Minibinder design against anthranilate 1,2-dioxygenase

The target was anthranilate 1,2-dioxygenase from Pseudomonadota.

Target sequence: MISIENRNAVTDLLAAATLRLDEDELESWVECFEETAVYRILSRENVARGLPLPLFQCDNKNMLRDRVLSLRKANVTNPHRDCHVAGLPALEAEADGTISVTSSYALYQTDPDGVGRLFSVGRYRDRIRIAGSAAKFIERVVIVDMFSIPTMLSTPI

Starting binder: MRVYLEGDKIVVEFDDGSVSVALFPSPEDALPFLRRVKKYIEKKLEEEDKPYIRKARDYIDELIDQIEEGNILIDFLYNMVLNIEYKLRRG

Every structure and binding outcome described here was predicted by computation, and none was measured.

Trial 1. The starting binder received L73P/N83Q/Y86F. Its L73 had touched target L55 and M146 through S148, its N83 had hydrogen-bonded to target R67 and the backbone of P54 and Q57, and its Y86 had rested on target M63. Predicted affinity was lower, so the start remained the working design. The variant could not be placed reliably. Proline may have strained the loop, or the longer glutamine may have misaligned the hydrogen bonds.

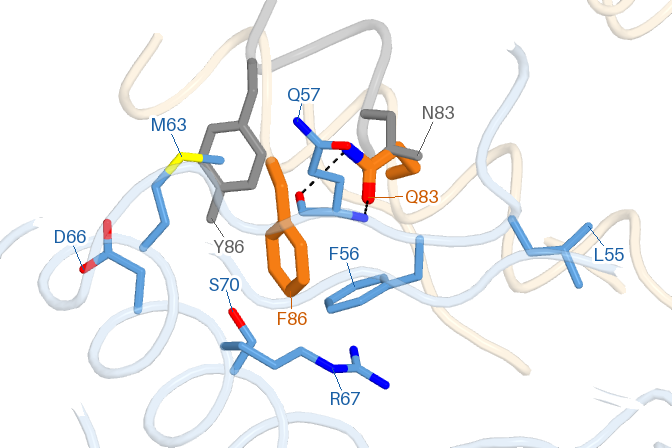
N83Q/Y86F near target Q57, M63 and R67, with old side chains gray, new ones orange and target residues blue. Here and below, any dashes link polar atoms that lie close in one sampled model; the text counts only contacts that most of the models share.

Trial 2. L82Q replaced a leucine in the binder's third helix that lay against target R67. The variant was superior by the score and became the working design. Glutamine kept that contact, while binder F24 lost target M152. A polar amide may suit the charged neighbor better than leucine, although no new hydrogen bond appeared.

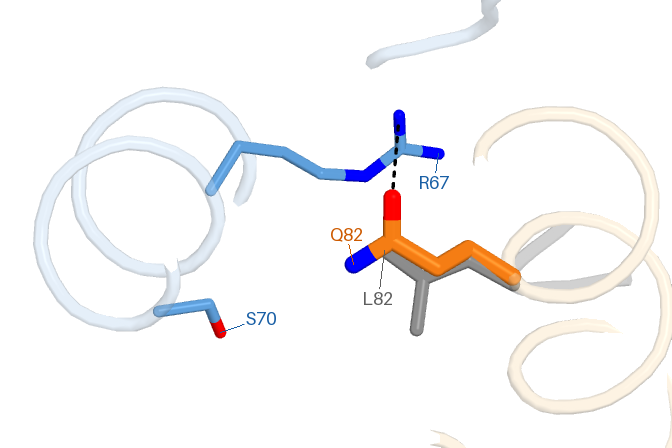
L82Q beside target R67 and S70.

Trial 3. N79M, a turn earlier in the same helix, changed an asparagine that touched target F56. Predicted affinity was about the same, and the change was not kept. Methionine reached target L153, S154 and T155 as well as F56, and binder F24 and Y86 gained contacts. The broader footprint brought no evident benefit.

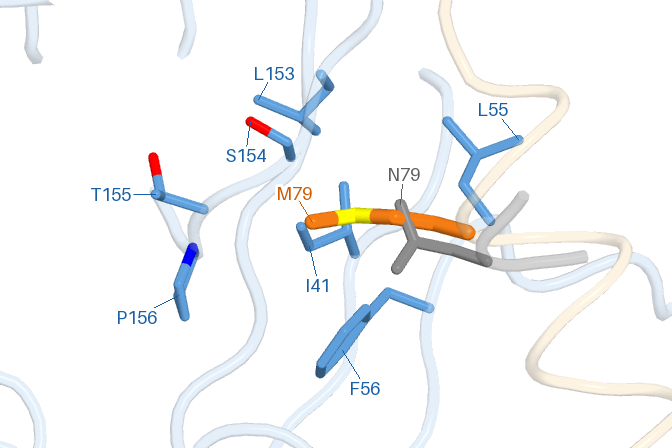
N79M among target F56, L153, S154 and T155.

Trial 4. L63Q/Y78F/M80V/R90F altered the second and third helices. Binder M80 had packed against target L55, whereas binder L63 only grazed target L53, binder Y78 grazed target S70 and M152, and binder R90 had no consistent partner. This set was far inferior by the score and was dropped. No dependable binding mode emerged. Valine, shorter and less favorable in helices than methionine, may have weakened the packing, but no change was isolated.

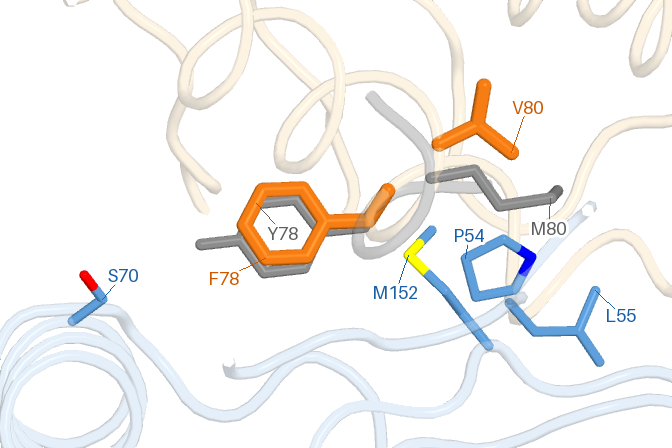
Y78F/M80V in an overlay of the two binders, near target L55, S70 and M152.

Trial 5. Y59F/E62M/L63I/F76W changed three second-helix residues around target L53, along with binder F76, which sat against target I41, L55 and L153. Binder Y59 had also hydrogen-bonded to the backbone of target P54. Predicted affinity was much lower, and the working design stood. The binder's placement was uncertain. Tryptophan may have been too bulky for the hydrophobic patch, and losing the tyrosine hydroxyl may have cost the hydrogen bond.

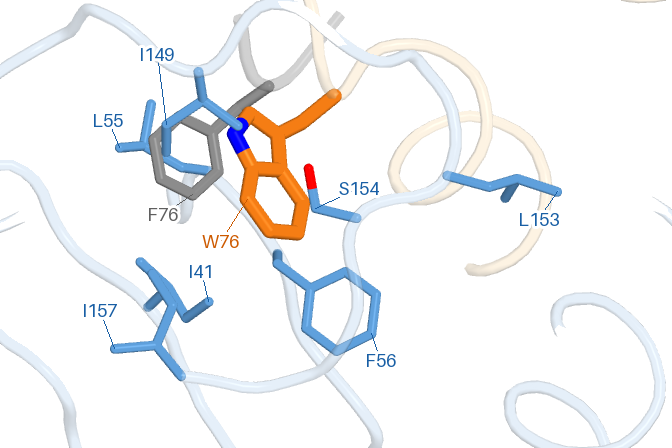
F76W among target I41, L55, I149 and L153.

Trial 6. D75N/N79M/Y86N ran along the third helix. Binder D75 had hydrogen-bonded to the target backbone at I149 and L153, while binder N79 and Y86 touched target F56 and M63, respectively. Predicted affinity was higher, and all three changes were carried forward. N75 added a hydrogen bond to the backbone of target P150 and packing with T151 and M152. Binder M79 again reached target L153 through T155, and binder N86 bonded to target R67 and the Q57 backbone, although binder N83 lost hydrogen bonds. Since N79M alone had been neutral, the gain probably involved one or both new asparagines.

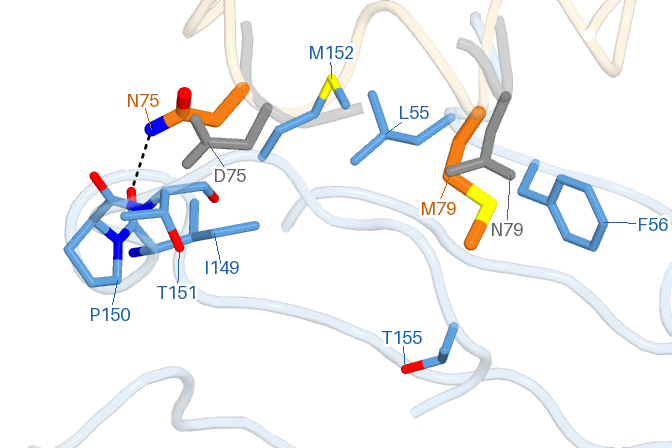
D75N/N79M beside target F56, I149, P150, M152 and T155.

Trial 7. L63R/F76V/Y78E introduced two charges and shrank an aromatic residue. Binder L63 had brushed target L53, binder F76 had contacted target L55, V144, I149 and L153, and binder Y78 had lain on target M152 and S154. The result was far inferior by the score and was discarded. No convincing complex was modelled. Valine may have underfilled the phenylalanine's site, and the charges may have suited their largely nonpolar neighbors poorly.

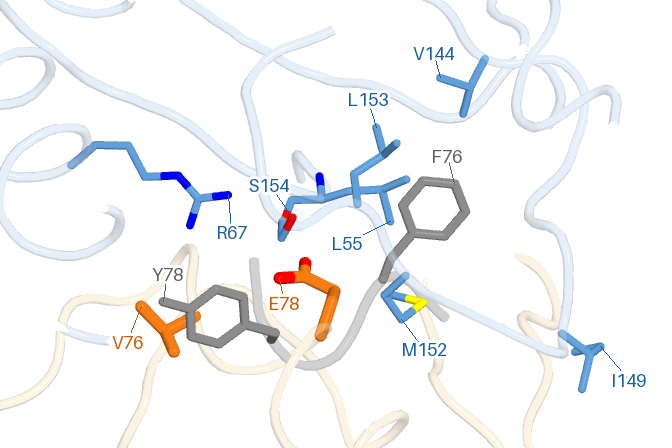
F76V/Y78E near target L55, V144, I149, M152 and L153.

Trial 8. In Y78L/K87Y/R90H, the old tyrosine had touched target M152 and S154, the lysine had no regular partner, and the arginine had touched target M63 and formed a salt bridge with D59. The variant proved superior by the score and became the working design. Leucine kept the tyrosine's contacts, binder Y87 packed against target Q57 and M63, and binder H90 met target N62 and M63 and hydrogen-bonded to D66. Binder K55 took over the salt bridge. The two rings plausibly covered the target helix better, though neither was tested alone.

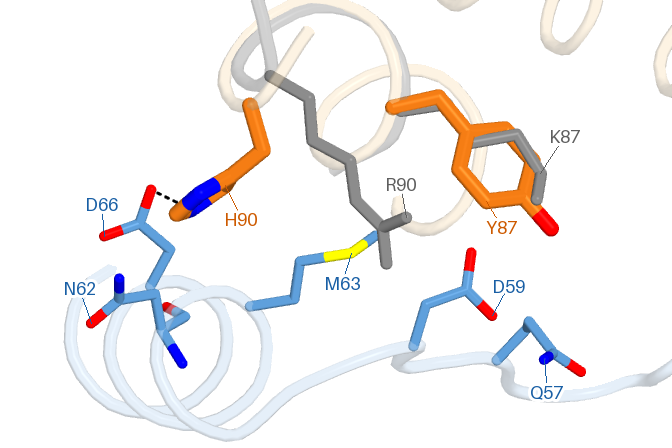
K87Y/R90H in an overlay of the two binders, near target Q57, N62, M63 and D66.

Trial 9. Y4E replaced a first-strand tyrosine that rested on target A74. The score did not clearly separate the two designs, and tyrosine stayed. Glutamate made no lasting contact, while binder E85 gained a hydrogen bond to target S70. The contact with target A74 therefore seemed dispensable.

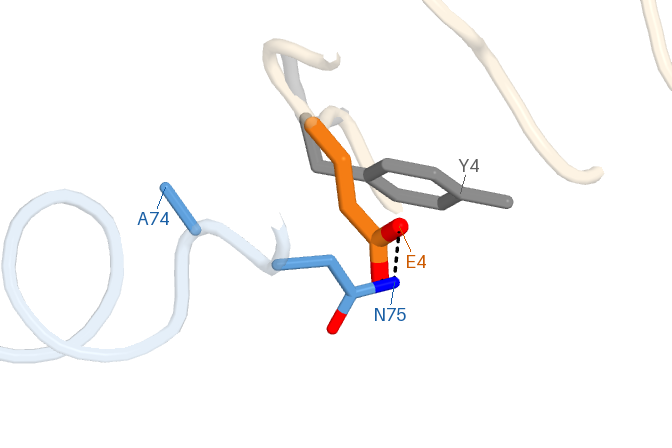
Y4E near target A74 and N75.

Trial 10. L73K changed a residue in the loop before the third helix, which by then only skimmed target F147. Predicted affinity was higher, and the lysine was kept. It packed against target M146 without forming a salt bridge. Lysine may suit this edge because its hydrocarbon stem can lie on methionine while its charged tip stays in water.

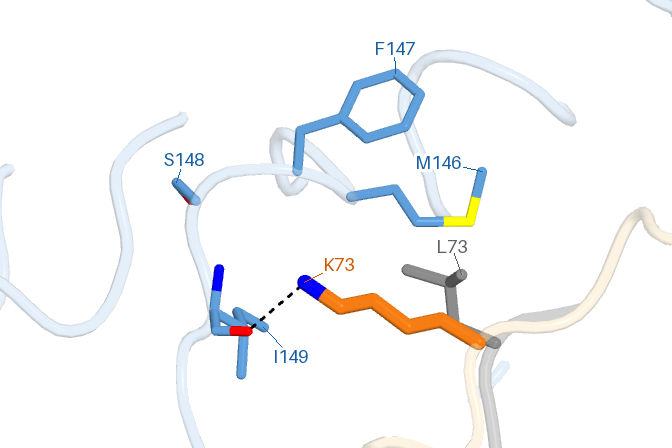
L73K beside target M146, F147 and S148.

Trial 11. G17R/I41V/R57L/G91A affected the third strand, the first two helices and the chain end, all at positions without steady target contact. The combination was superior by the score and was carried forward. The new residues also lacked such contact, but binder K73 gained a hydrogen bond to the backbone of target M146. The contacts explained little, and an indirect effect through the binder's fold was possible.

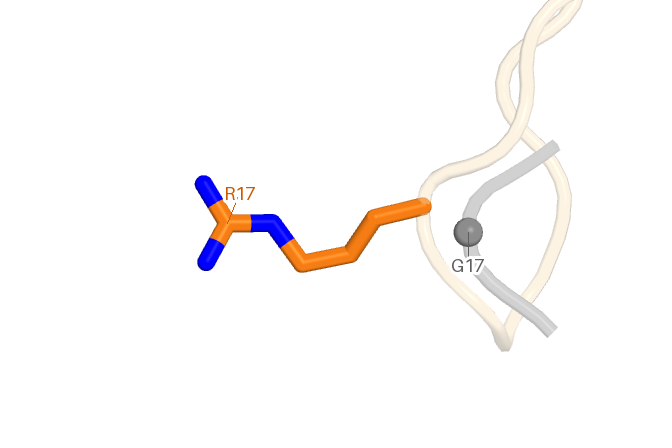
G17R, with no target residue close enough to be drawn.

Trial 12. N75M replaced an asparagine that hydrogen-bonded to the target backbone at P150, T151 and L153. Predicted affinity was essentially unchanged, so asparagine remained. Methionine packed against target I149 and M152 and kept only the backbone-to-backbone bond with L153. Nonpolar packing may have compensated for the lost hydrogen bonds.

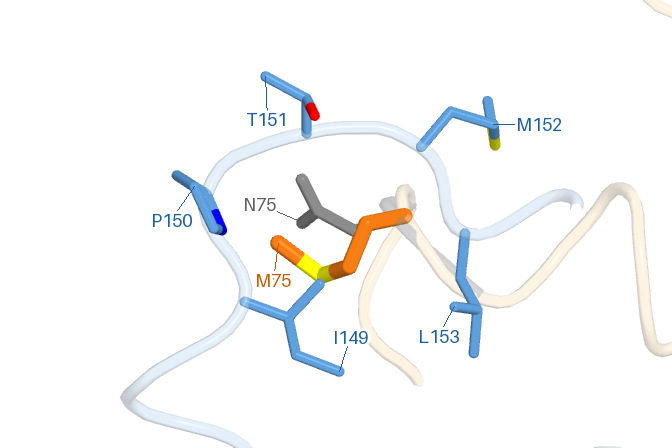
N75M along target I149 through L153.

Trial 13. Y59T/I74F/F76I/Q82E removed the rings of binder Y59, on target L53 and P54, and binder F76, on target L55, M146, I149 and L153. Binder I74 and Q82 had only grazed target M152 and R67, respectively. Predicted affinity was far lower, and nothing was kept. The binder shifted, with threonine scarcely reaching target L53 and the new isoleucine retaining only target L55. Glutamate formed a salt bridge with target R67 and hydrogen bonds with S154, which apparently could not make up for the lost aromatic packing.

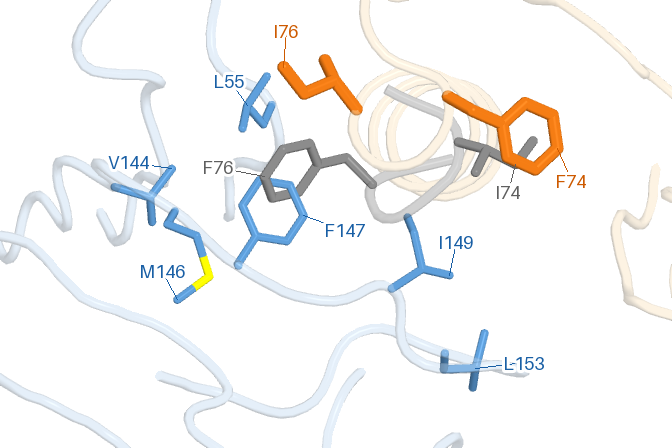
I74F/F76I near target L55, M146, I149 and L153.

Trial 14. I10S/F24K/Y52V spanned a strand, a loop and the second helix. The isoleucine had brushed target M152, the phenylalanine had no stable partner, and the tyrosine had hydrogen-bonded to target D59 and touched M63. Inferior by the score, the variant was set aside. The binder moved, serine and valine made no lasting contact, and lysine only skimmed target S148 and P150. Losing the tyrosine's contacts may have mattered, or serine may have loosened the binder's fold.

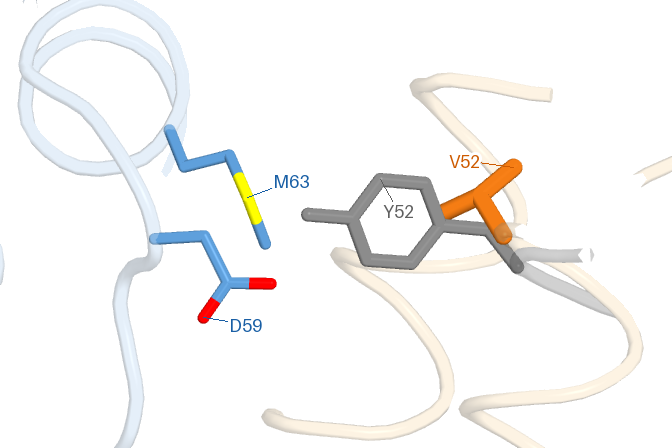
Y52V near target D59 and M63.

Trial 15. E62Q/L63F/F76L/Y87R changed two residues lying on target L53, the phenylalanine on target L55, M146, I149 and L153, and the tyrosine on target Q57 and M63. By the score this was far inferior, and the working design was retained. The binder settled differently, though positions 62 and 63 still touched target L53. Leucine lost target M146 and L153, and arginine traded the tyrosine's packing for a salt bridge with target D59. Reduced packing was again a likely cause.

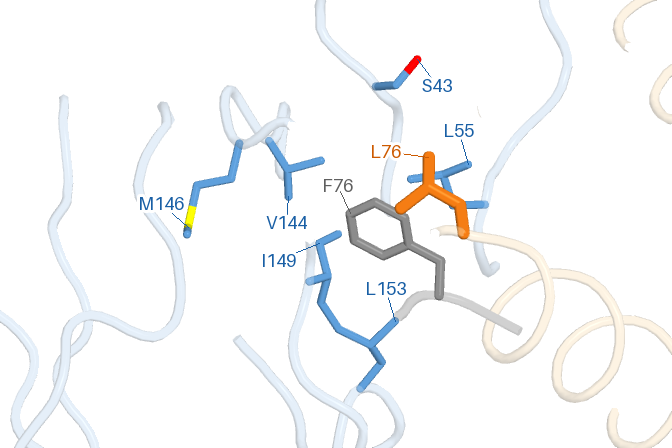
F76L among target L55, M146, I149 and L153.

Trial 16. E13D shortened a second-strand residue that had no regular contact with the target. Predicted affinity stayed about level, and the change was not adopted. Aspartate likewise found no partner and preserved the charge, which probably explained the indifference. Binder K73 lost its hydrogen bond to target M146 at no apparent cost.

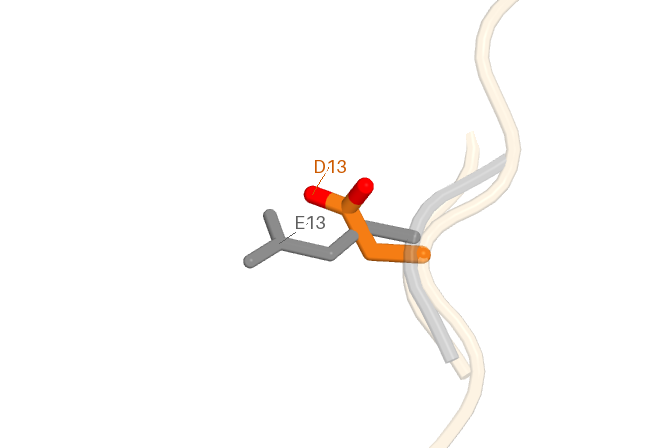
E13D, with no target residue near enough to show.

Trial 17. E6D/F24R/M79Q combined two positions lacking steady contacts with binder M79, which touched target F56 and L153 through T155. The variant was comparable by the score and was not carried forward. Aspartate found no partner, and arginine grazed target T151. Glutamine still packed against target F56 and L153 and added a hydrogen bond to the latter's backbone, perhaps offsetting its smaller footprint.

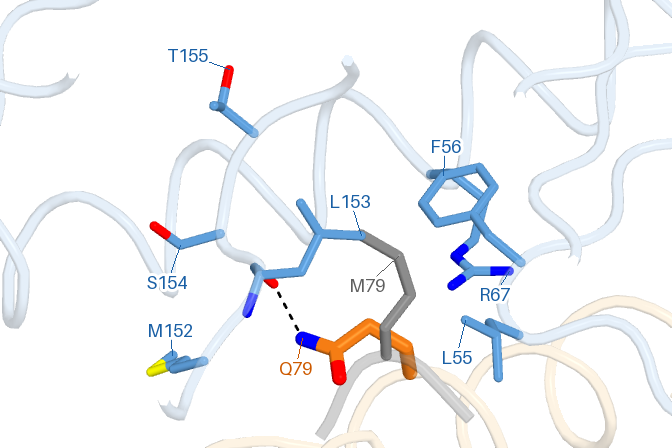
M79Q among target F56, R67, L153 and T155.

Trial 18. Q66V/F76I/N86H replaced a glutamine on target L53, the phenylalanine on target L55, M146, I149 and L153, and an asparagine on target M63 and R67. Predicted affinity was much lower, and the changes were dropped. Valine and histidine preserved the earlier contacts, with histidine adding target D66. Isoleucine lost target M146 and I149, and binder K73 also parted from M146. This pointed to F76I without isolating it.

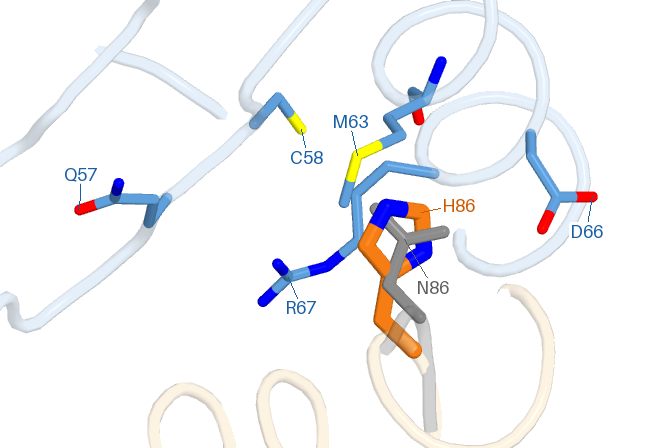
N86H beside target M63, D66 and R67.

The best design was the working design from trial 11, with far higher predicted affinity than the start and a confidently modelled interface. It carried G17R/I41V/R57L/L73K/D75N/Y78L/N79M/L82Q/Y86N/K87Y/R90H/G91A.

Final binder: MRVYLEGDKIVVEFDDRSVSVALFPSPEDALPFLRRVKKYVEKKLEEEDKPYIRKALDYIDELIDQIEEGNIKINFLLMMVQNIENYLRHA

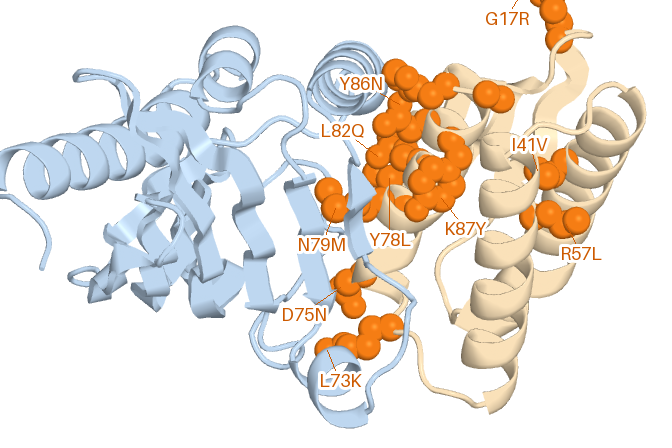
The final complex, with the target pale blue, the binder pale orange and side chains that differ from the start as orange spheres.

The predictions favored a hydrophobic center, with binder F76 against target L55, M146, I149 and L153, and binder Y59, L63 and M80 covering target L53 through L55. Every variant that changed any of these four was far inferior by the score, although each carried several changes. Around this center they favored neutral hydrogen-bonding side chains, with binder N75, N83 and N86 engaging the target backbone. Methionine did about as well at binder position 75, and position 79 accepted asparagine, methionine or glutamine.

At the edges, single changes supported lysine at binder position 73, beside target M146, and glutamine at 82, beside target R67. Grouped changes suggested rings at binder positions 52, 87 and 90, around target M63. The predictions argued against smaller aliphatic residues or tryptophan at binder position 76, against stripping the packing around target L53 and L55, and against giving up aromatic contacts in return for new salt bridges.